The starting design is an 85-residue minibinder directed at the recombination protein NinG of Haemophilus parahaemolyticus.

Target: MRNKPPKQHKCKECGEYYTKFRSTQQVCSVKCAMAMGKRKAEEKRKKLEKANRLEASRRMRDRKEKLKSRSDWLKDLQRVFNEFIRLR

Starting design: SDFDIDMVGSYINIADAYARNPDVPAAELARALAEAERVYAENRDDLERAIREPESEERRRELRNFRREAEEILAEVREAVREKQ

Backbone model:
Amino acid sequence: MRNKPPKQHKCKECGEYYTKFRSTQQVCSVKCAMAMGKRKAEEKRKKLEKANRLEASRRMRDRKEKLKSRSDWLKDLQRVFNEFIRLR
Amino acid sequence: SDFDIDMVGSYINIADAYARNPDVPAAELARALAEAERVYAENRDDLERAIREPESEERRRELRNFRREAEEILAEVREAVREKQ
């Protein structure tokens, strides 16, 4: 009665049809799994690397603003002190 | 973004295939398992978040099935590594 062939699935990497061994399998072979896994992992790595560079740039800008503010305050303090000494 | 079933699943599928192939040397099998474990662990928080707040009930079922099968496969591969050593 049941003569239907095993259900076929399309490999997400190469497009060839195959029979799954595991229900969650998405590619037909180890070769395709290595290609898909490496490509997607590299894409994620590049995204993370870009995000880290943007955060580092923001932190550097914030540090420069803090140092500038400290320097400006110290210059003001020295100016006031110099005026005080001169008036003496 | 969404949990990438295909990316994580690729590493698990490689380890699974190696564990079932008697011609794969023990060192290669162990390396494939270590890589699959690392990738799964690195993405586990994203997986759990996607299960808690899924885009649909269909997506939630897909992710739960993936988690169940991934953990089953990793346990089987761990056993295969022990037997080969």

The binder's first helix lies along a target helix, setting S10, Y11 and I14 against the largely nonpolar stretch from target V30 to G37. Its third helix meets the target loop carrying R22, S23 and T24. Around these contacts, binder carboxylates pair with target K12, R22 and K40. All structures here are computed, and each effect on binding reflects how a prediction model scores the interface, not a measurement. Each variant is compared with the template, the best design up to that point.

## Variant 1: I14Y

I14Y is predicted to be strongly deleterious. In the template, I14 of the first helix nestles among target V30, A33 and M34. The much larger, hydroxyl-bearing tyrosine probably fits this patch poorly, and the variant cannot be placed reliably on the target.

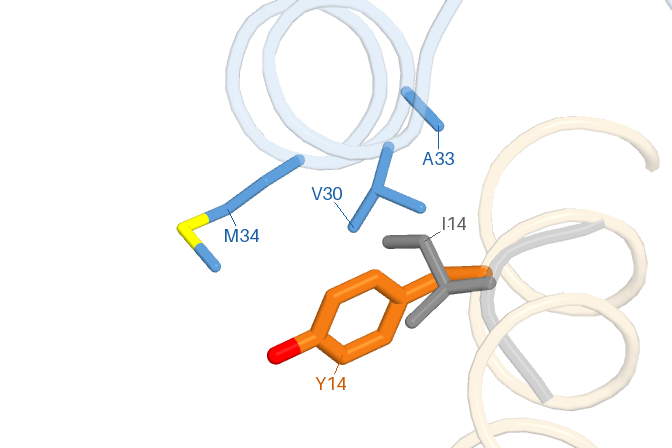
I14Y beside target V30, A33 and M34, with the old side chain in gray, the new one in orange and target residues in blue. The close-ups each come from a single predicted structure, whose polar contacts are dashed; a bond that most other predictions lack is treated as absent in the text.

## Variant 2: E69H

E69H brings a large predicted loss. From the third helix, E69 hydrogen bonds to target S23 and T24, including their backbone. Histidine presumably cannot match a carboxylate's ability to accept several bonds at once, and no clear binding mode emerges.

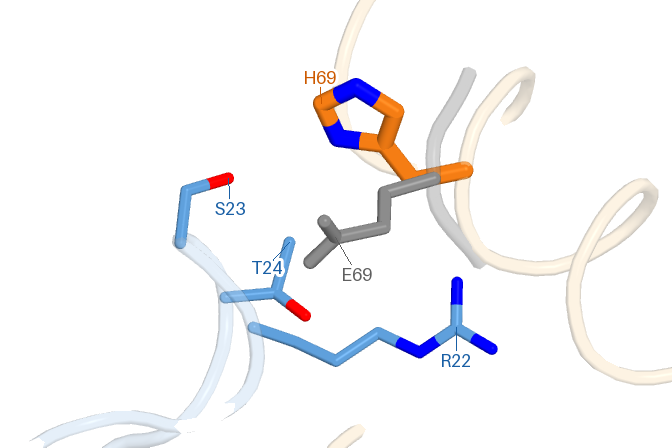
E69H beside target R22, S23 and T24.

## Variant 3: I14T and I73E

Together, I14T and I73E are far inferior by the score, and the binder's position becomes uncertain. Threonine brings a hydroxyl to the nonpolar patch at target V30, while glutamate replaces the third-helix isoleucine lying against target R22. Either substitution could be responsible.

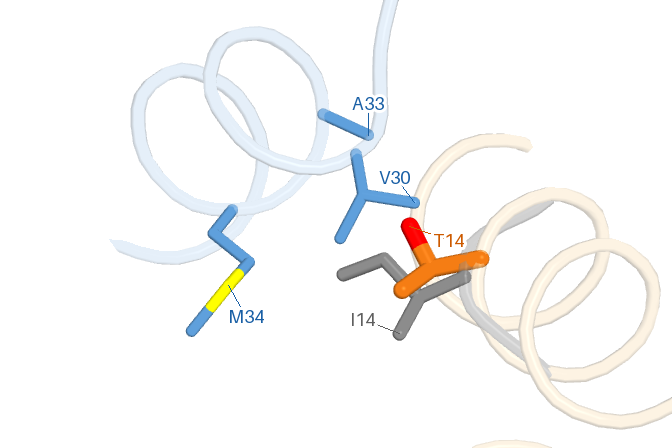
I14T, laid onto the template's pose, with target V30, A33 and M34.

## Variant 4: I73A

I73A is predicted to diminish binding sharply, leaving no dependable model of the complex. Arginine offers a hydrocarbon stem as well as a charge, and binder I73 may support that part of target R22 in a way a lone methyl group cannot.

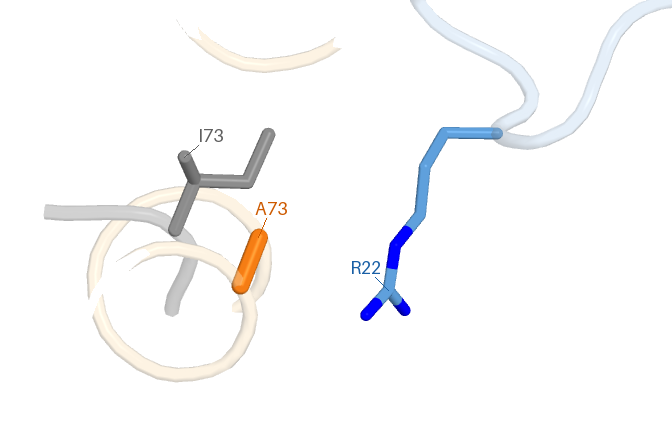
I73A beside target R22.

## Variant 5: R20M

R20M is predicted to destabilize the complex. R20, in the first helix, rests against target F21 but lies near the like charge of target R22. Methionine removes that repulsion and could suit an aromatic neighbor, yet the placement becomes unreliable. The contacts do not explain the loss.

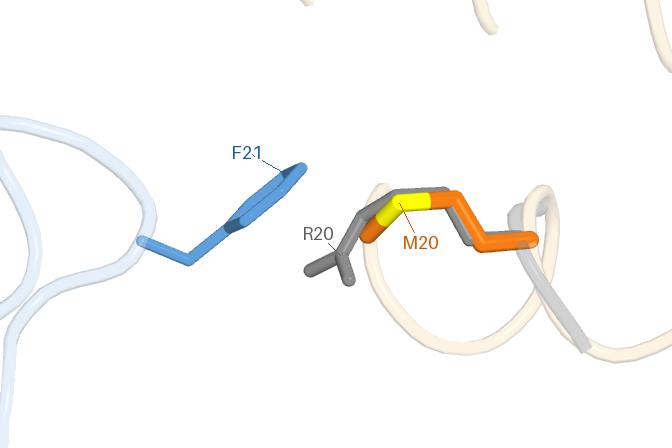
R20M beside target F21.

## Variant 6: Y11F

Y11F is predicted to be beneficial. The binder's tyrosine lies over target G37, where the absence of a side chain leaves room for a flat ring. Phenylalanine keeps this contact and also meets target A41, suggesting that the ring suits this nonpolar surface better without its hydroxyl. The variant becomes the template.

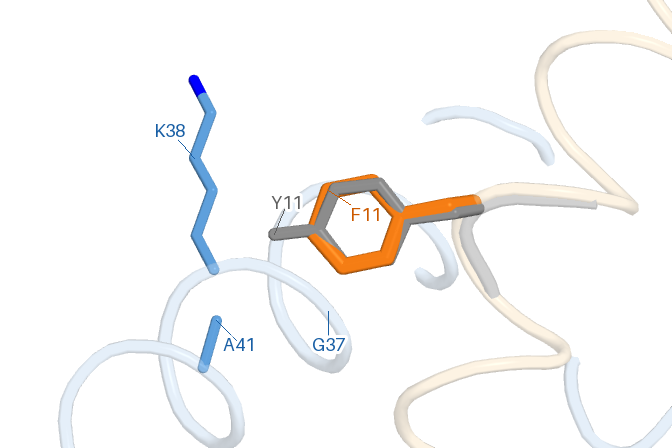
Y11F with target G37, K38 and A41.

## Variant 7: A17E

For A17E, the predicted loss is large. The first-helix alanine only grazes target V30, and with glutamate the binder finds no well-defined position. Although the target is rich in basic residues, a carboxylate beside this valine may shed water without finding a partner.

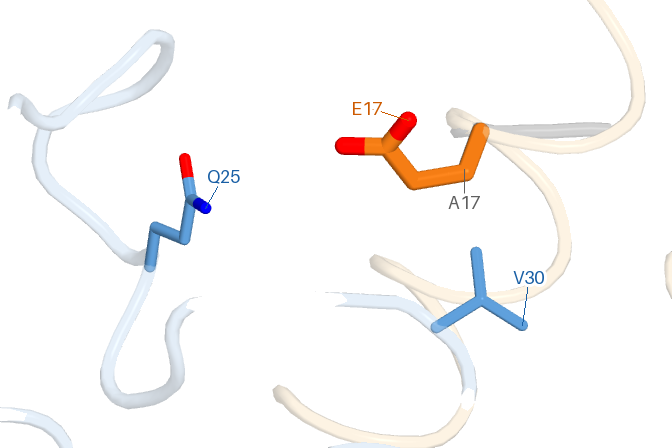
A17E near target Q25 and V30.

## Variant 8: I14V and D46E

The combination of I14V and D46E is inferior by the score. Valine, one carbon smaller than isoleucine, keeps target V30 and picks up S29 but loses A33 and M34. In the binder's second helix, D46 only brushes target K44, and E46 makes no lasting contact. The thinner packing at position 14 is a plausible cause, though this variant alone cannot separate the two.

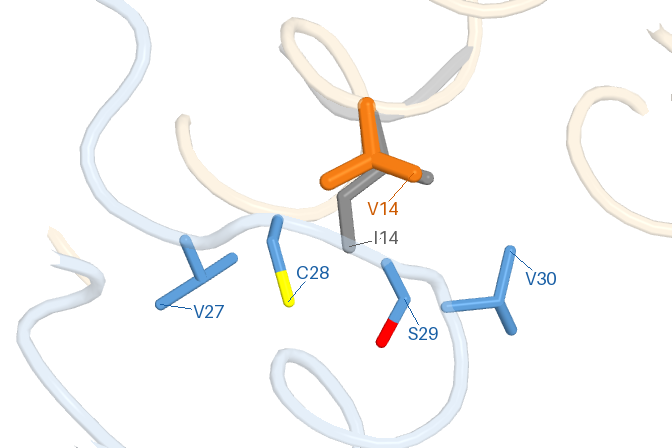
I14V, with the old binder laid onto the new pose, near target V27, C28, S29 and V30.

## Variant 9: E69L

E69L is predicted to destabilize the complex severely. Leucine supplies bulk but none of the glutamate's hydrogen bonds to target S23 and T24, and the docking becomes uncertain. Filling the space is apparently not enough at this polar loop.

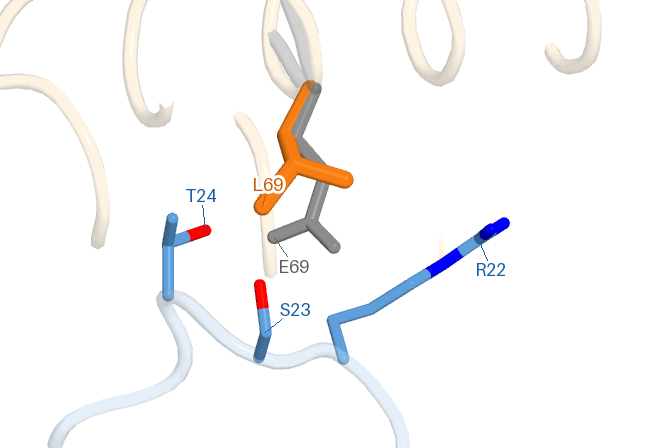
E69L, laid onto the template's pose, with target R22, S23 and T24.

## Variant 10: D6N

D6N is predicted to be neutral. Near the start of the first helix, D6 touches target K12, Q26, M36 and K40, forming a salt bridge with K12. The similarly shaped asparagine loses K12 and keeps the others, so this ion pair seems to contribute little. The template retains aspartate.

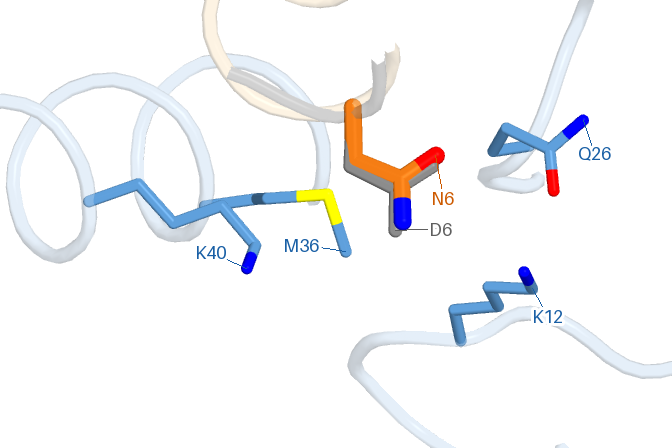
D6N among target K12, Q26, M36 and K40.

## Variant 11: S10P and I14L

Pairing S10P with I14L is predicted to be highly deleterious, and no trustworthy arrangement results. Binder S10 sits against target A33, and proline, lacking an amide hydrogen, may distort the first helix there. Leucine alters the branching at position 14, one turn along. Their shares of the loss are unresolved.

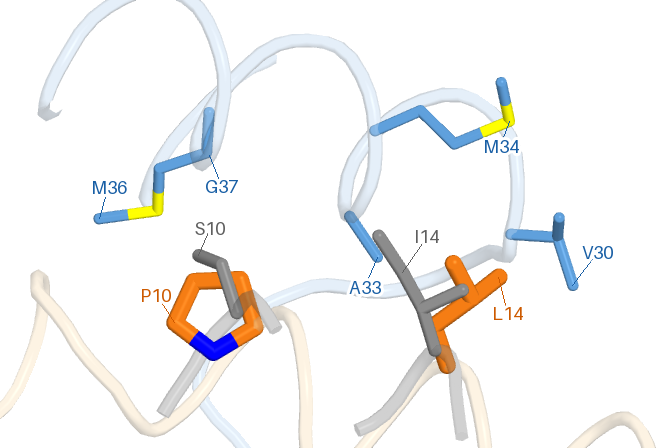
S10P and I14L facing target V30, A33, M34, M36 and G37.

## Variant 12: D46E

On its own, D46E is predicted to boost binding. The extra methylene evidently lets the carboxylate reach target K44, turning a glancing contact into a salt bridge. This result also points to valine as the liability in variant 8. E46 joins F11 in the template.

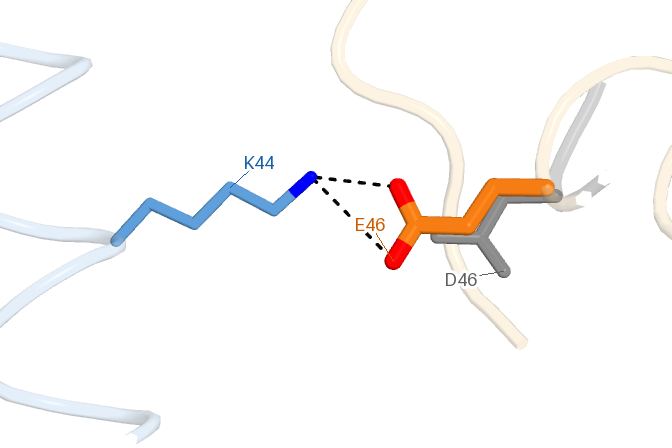
D46E beside target K44.

## Variant 13: R20K and N65S

R20K with N65S gives a large predicted loss and an ill-defined complex. Lysine keeps the positive charge but lacks the flat guanidinium that can lie against a ring such as target F21. Serine may be too short to preserve the hydrogen bond from third-helix N65 to target S23. Neither substitution can be singled out.

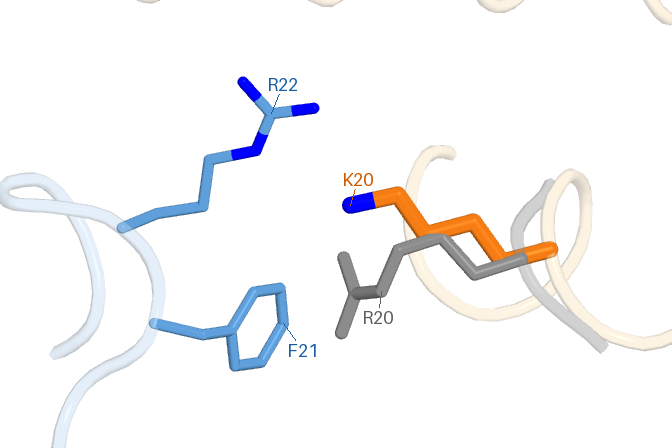
R20K near target F21 and R22.

## Variant 14: F11L

F11L is far inferior by the score, and its placement is doubtful. Leucine is nonpolar, but its branched tip probably cannot cover target G37 as a ring does. The comparison with tyrosine and phenylalanine suggests that flatness matters here.

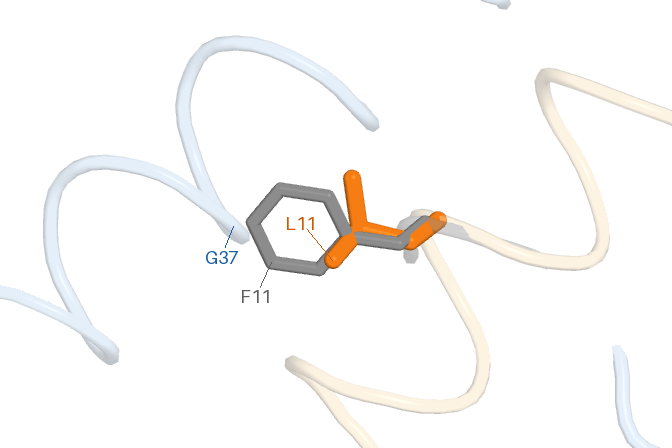
F11L, laid onto the template's pose, with target G37.

## Variant 15: I14L

I14L alone is predicted to diminish binding greatly, with no convincing pose. Leucine has the same atoms as isoleucine but branches farther from the backbone, so target V30, A33 and M34 appear to select for shape as well as hydrophobicity. This substitution could account for the loss in variant 11 without any effect of proline.

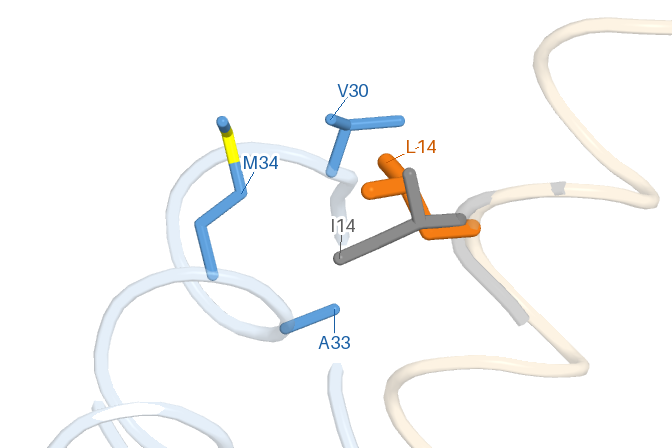
I14L, laid onto the template's pose, with target V30, A33 and M34.

## Variant 16: E69G

E69G is predicted to be very deleterious, and the binder has no settled position. Glycine removes the side chain that bonds to target S23 and T24 and may also loosen the third helix. With histidine and leucine faring similarly, the missing carboxylate is the likely common cause.

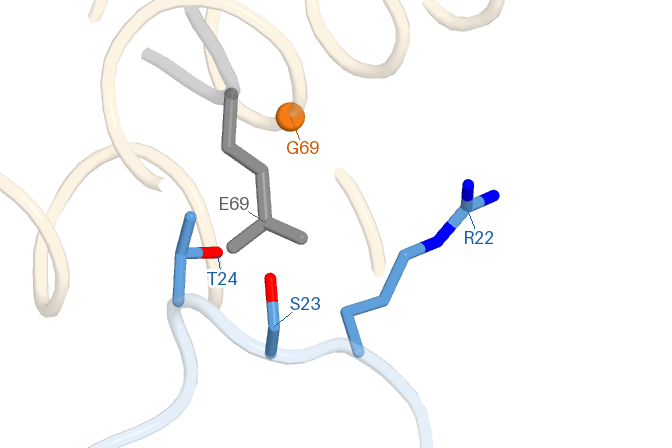
E69G beside target R22, S23 and T24.

## Variant 17: Y18D

A large predicted loss follows Y18D. The first-helix tyrosine leans on target V30, whereas aspartate keeps no persistent contact with the target. A short, charged side chain seems a poor replacement for a ring covering this nonpolar spot.

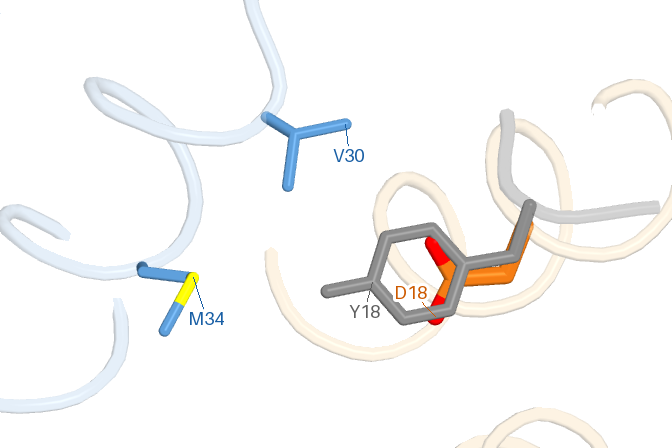
Y18D near target V30 and M34.

## Variant 18: N13Q and A17Q

N13Q and A17Q together are predicted to stabilize the complex. In the first helix, Q13 keeps the asparagine's contact with target Q25, adds A33 and hydrogen bonds to the backbone of target V27. Q17 lies against target F21 and V30, and binder M7 gains a contact with target K44. Both glutamines offer longer reach, but the credit cannot be divided. Since glutamine resembles glutamate in size, the loss with A17E more likely reflects charge than crowding. Both substitutions are kept.

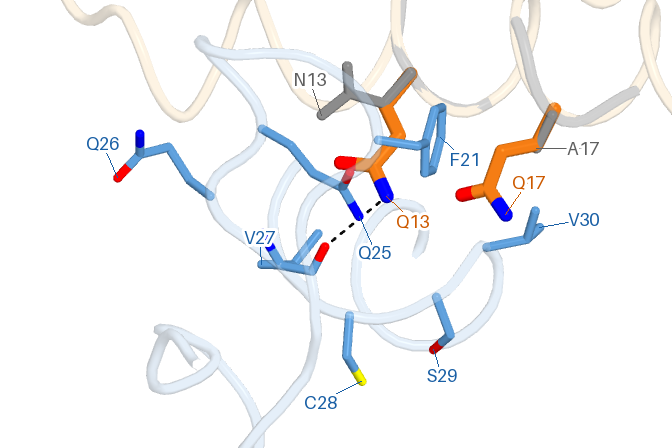
N13Q and A17Q beside target F21 and the segment from Q25 to V30.

## The final design

The best design overall carries Y11F, N13Q, A17Q and D46E. It is far superior to the starting design by the score, and its interface is predicted with confidence.

Final design: SDFDIDMVGSFIQIADQYARNPDVPAAELARALAEAERVYAENRDELERAIREPESEERRRELRNFRREAEEILAEVREAVREKQ

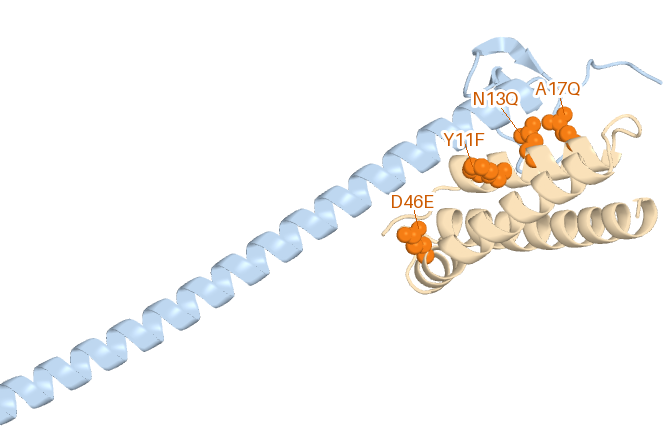
The final complex, with the target in pale blue, the binder in pale orange and the side chains that differ from the start as orange spheres.

## What the target asks of a binder

The predictions favor a closely fitted nonpolar face against the target helix: isoleucine at binder position 14 for target V30, A33 and M34, phenylalanine at 11 over target G37, and tyrosine rather than aspartate at 18. At the target loop, they favor glutamate at 69 to bond with S23 and T24, isoleucine at 73 against R22, and arginine at 20 beside F21.

Around this core, reach appears useful. Glutamate at 46 extends to target K44, and glutamines at 13 and 17, assessed only as a pair, broaden the interface. The charge at 6 appears dispensable. The predictions argue against reshaping I14 even conservatively, losing the ring at 11, replacing the carboxylate at 69, shrinking I73, or putting an acidic side chain at 17 or 18 beside target V30.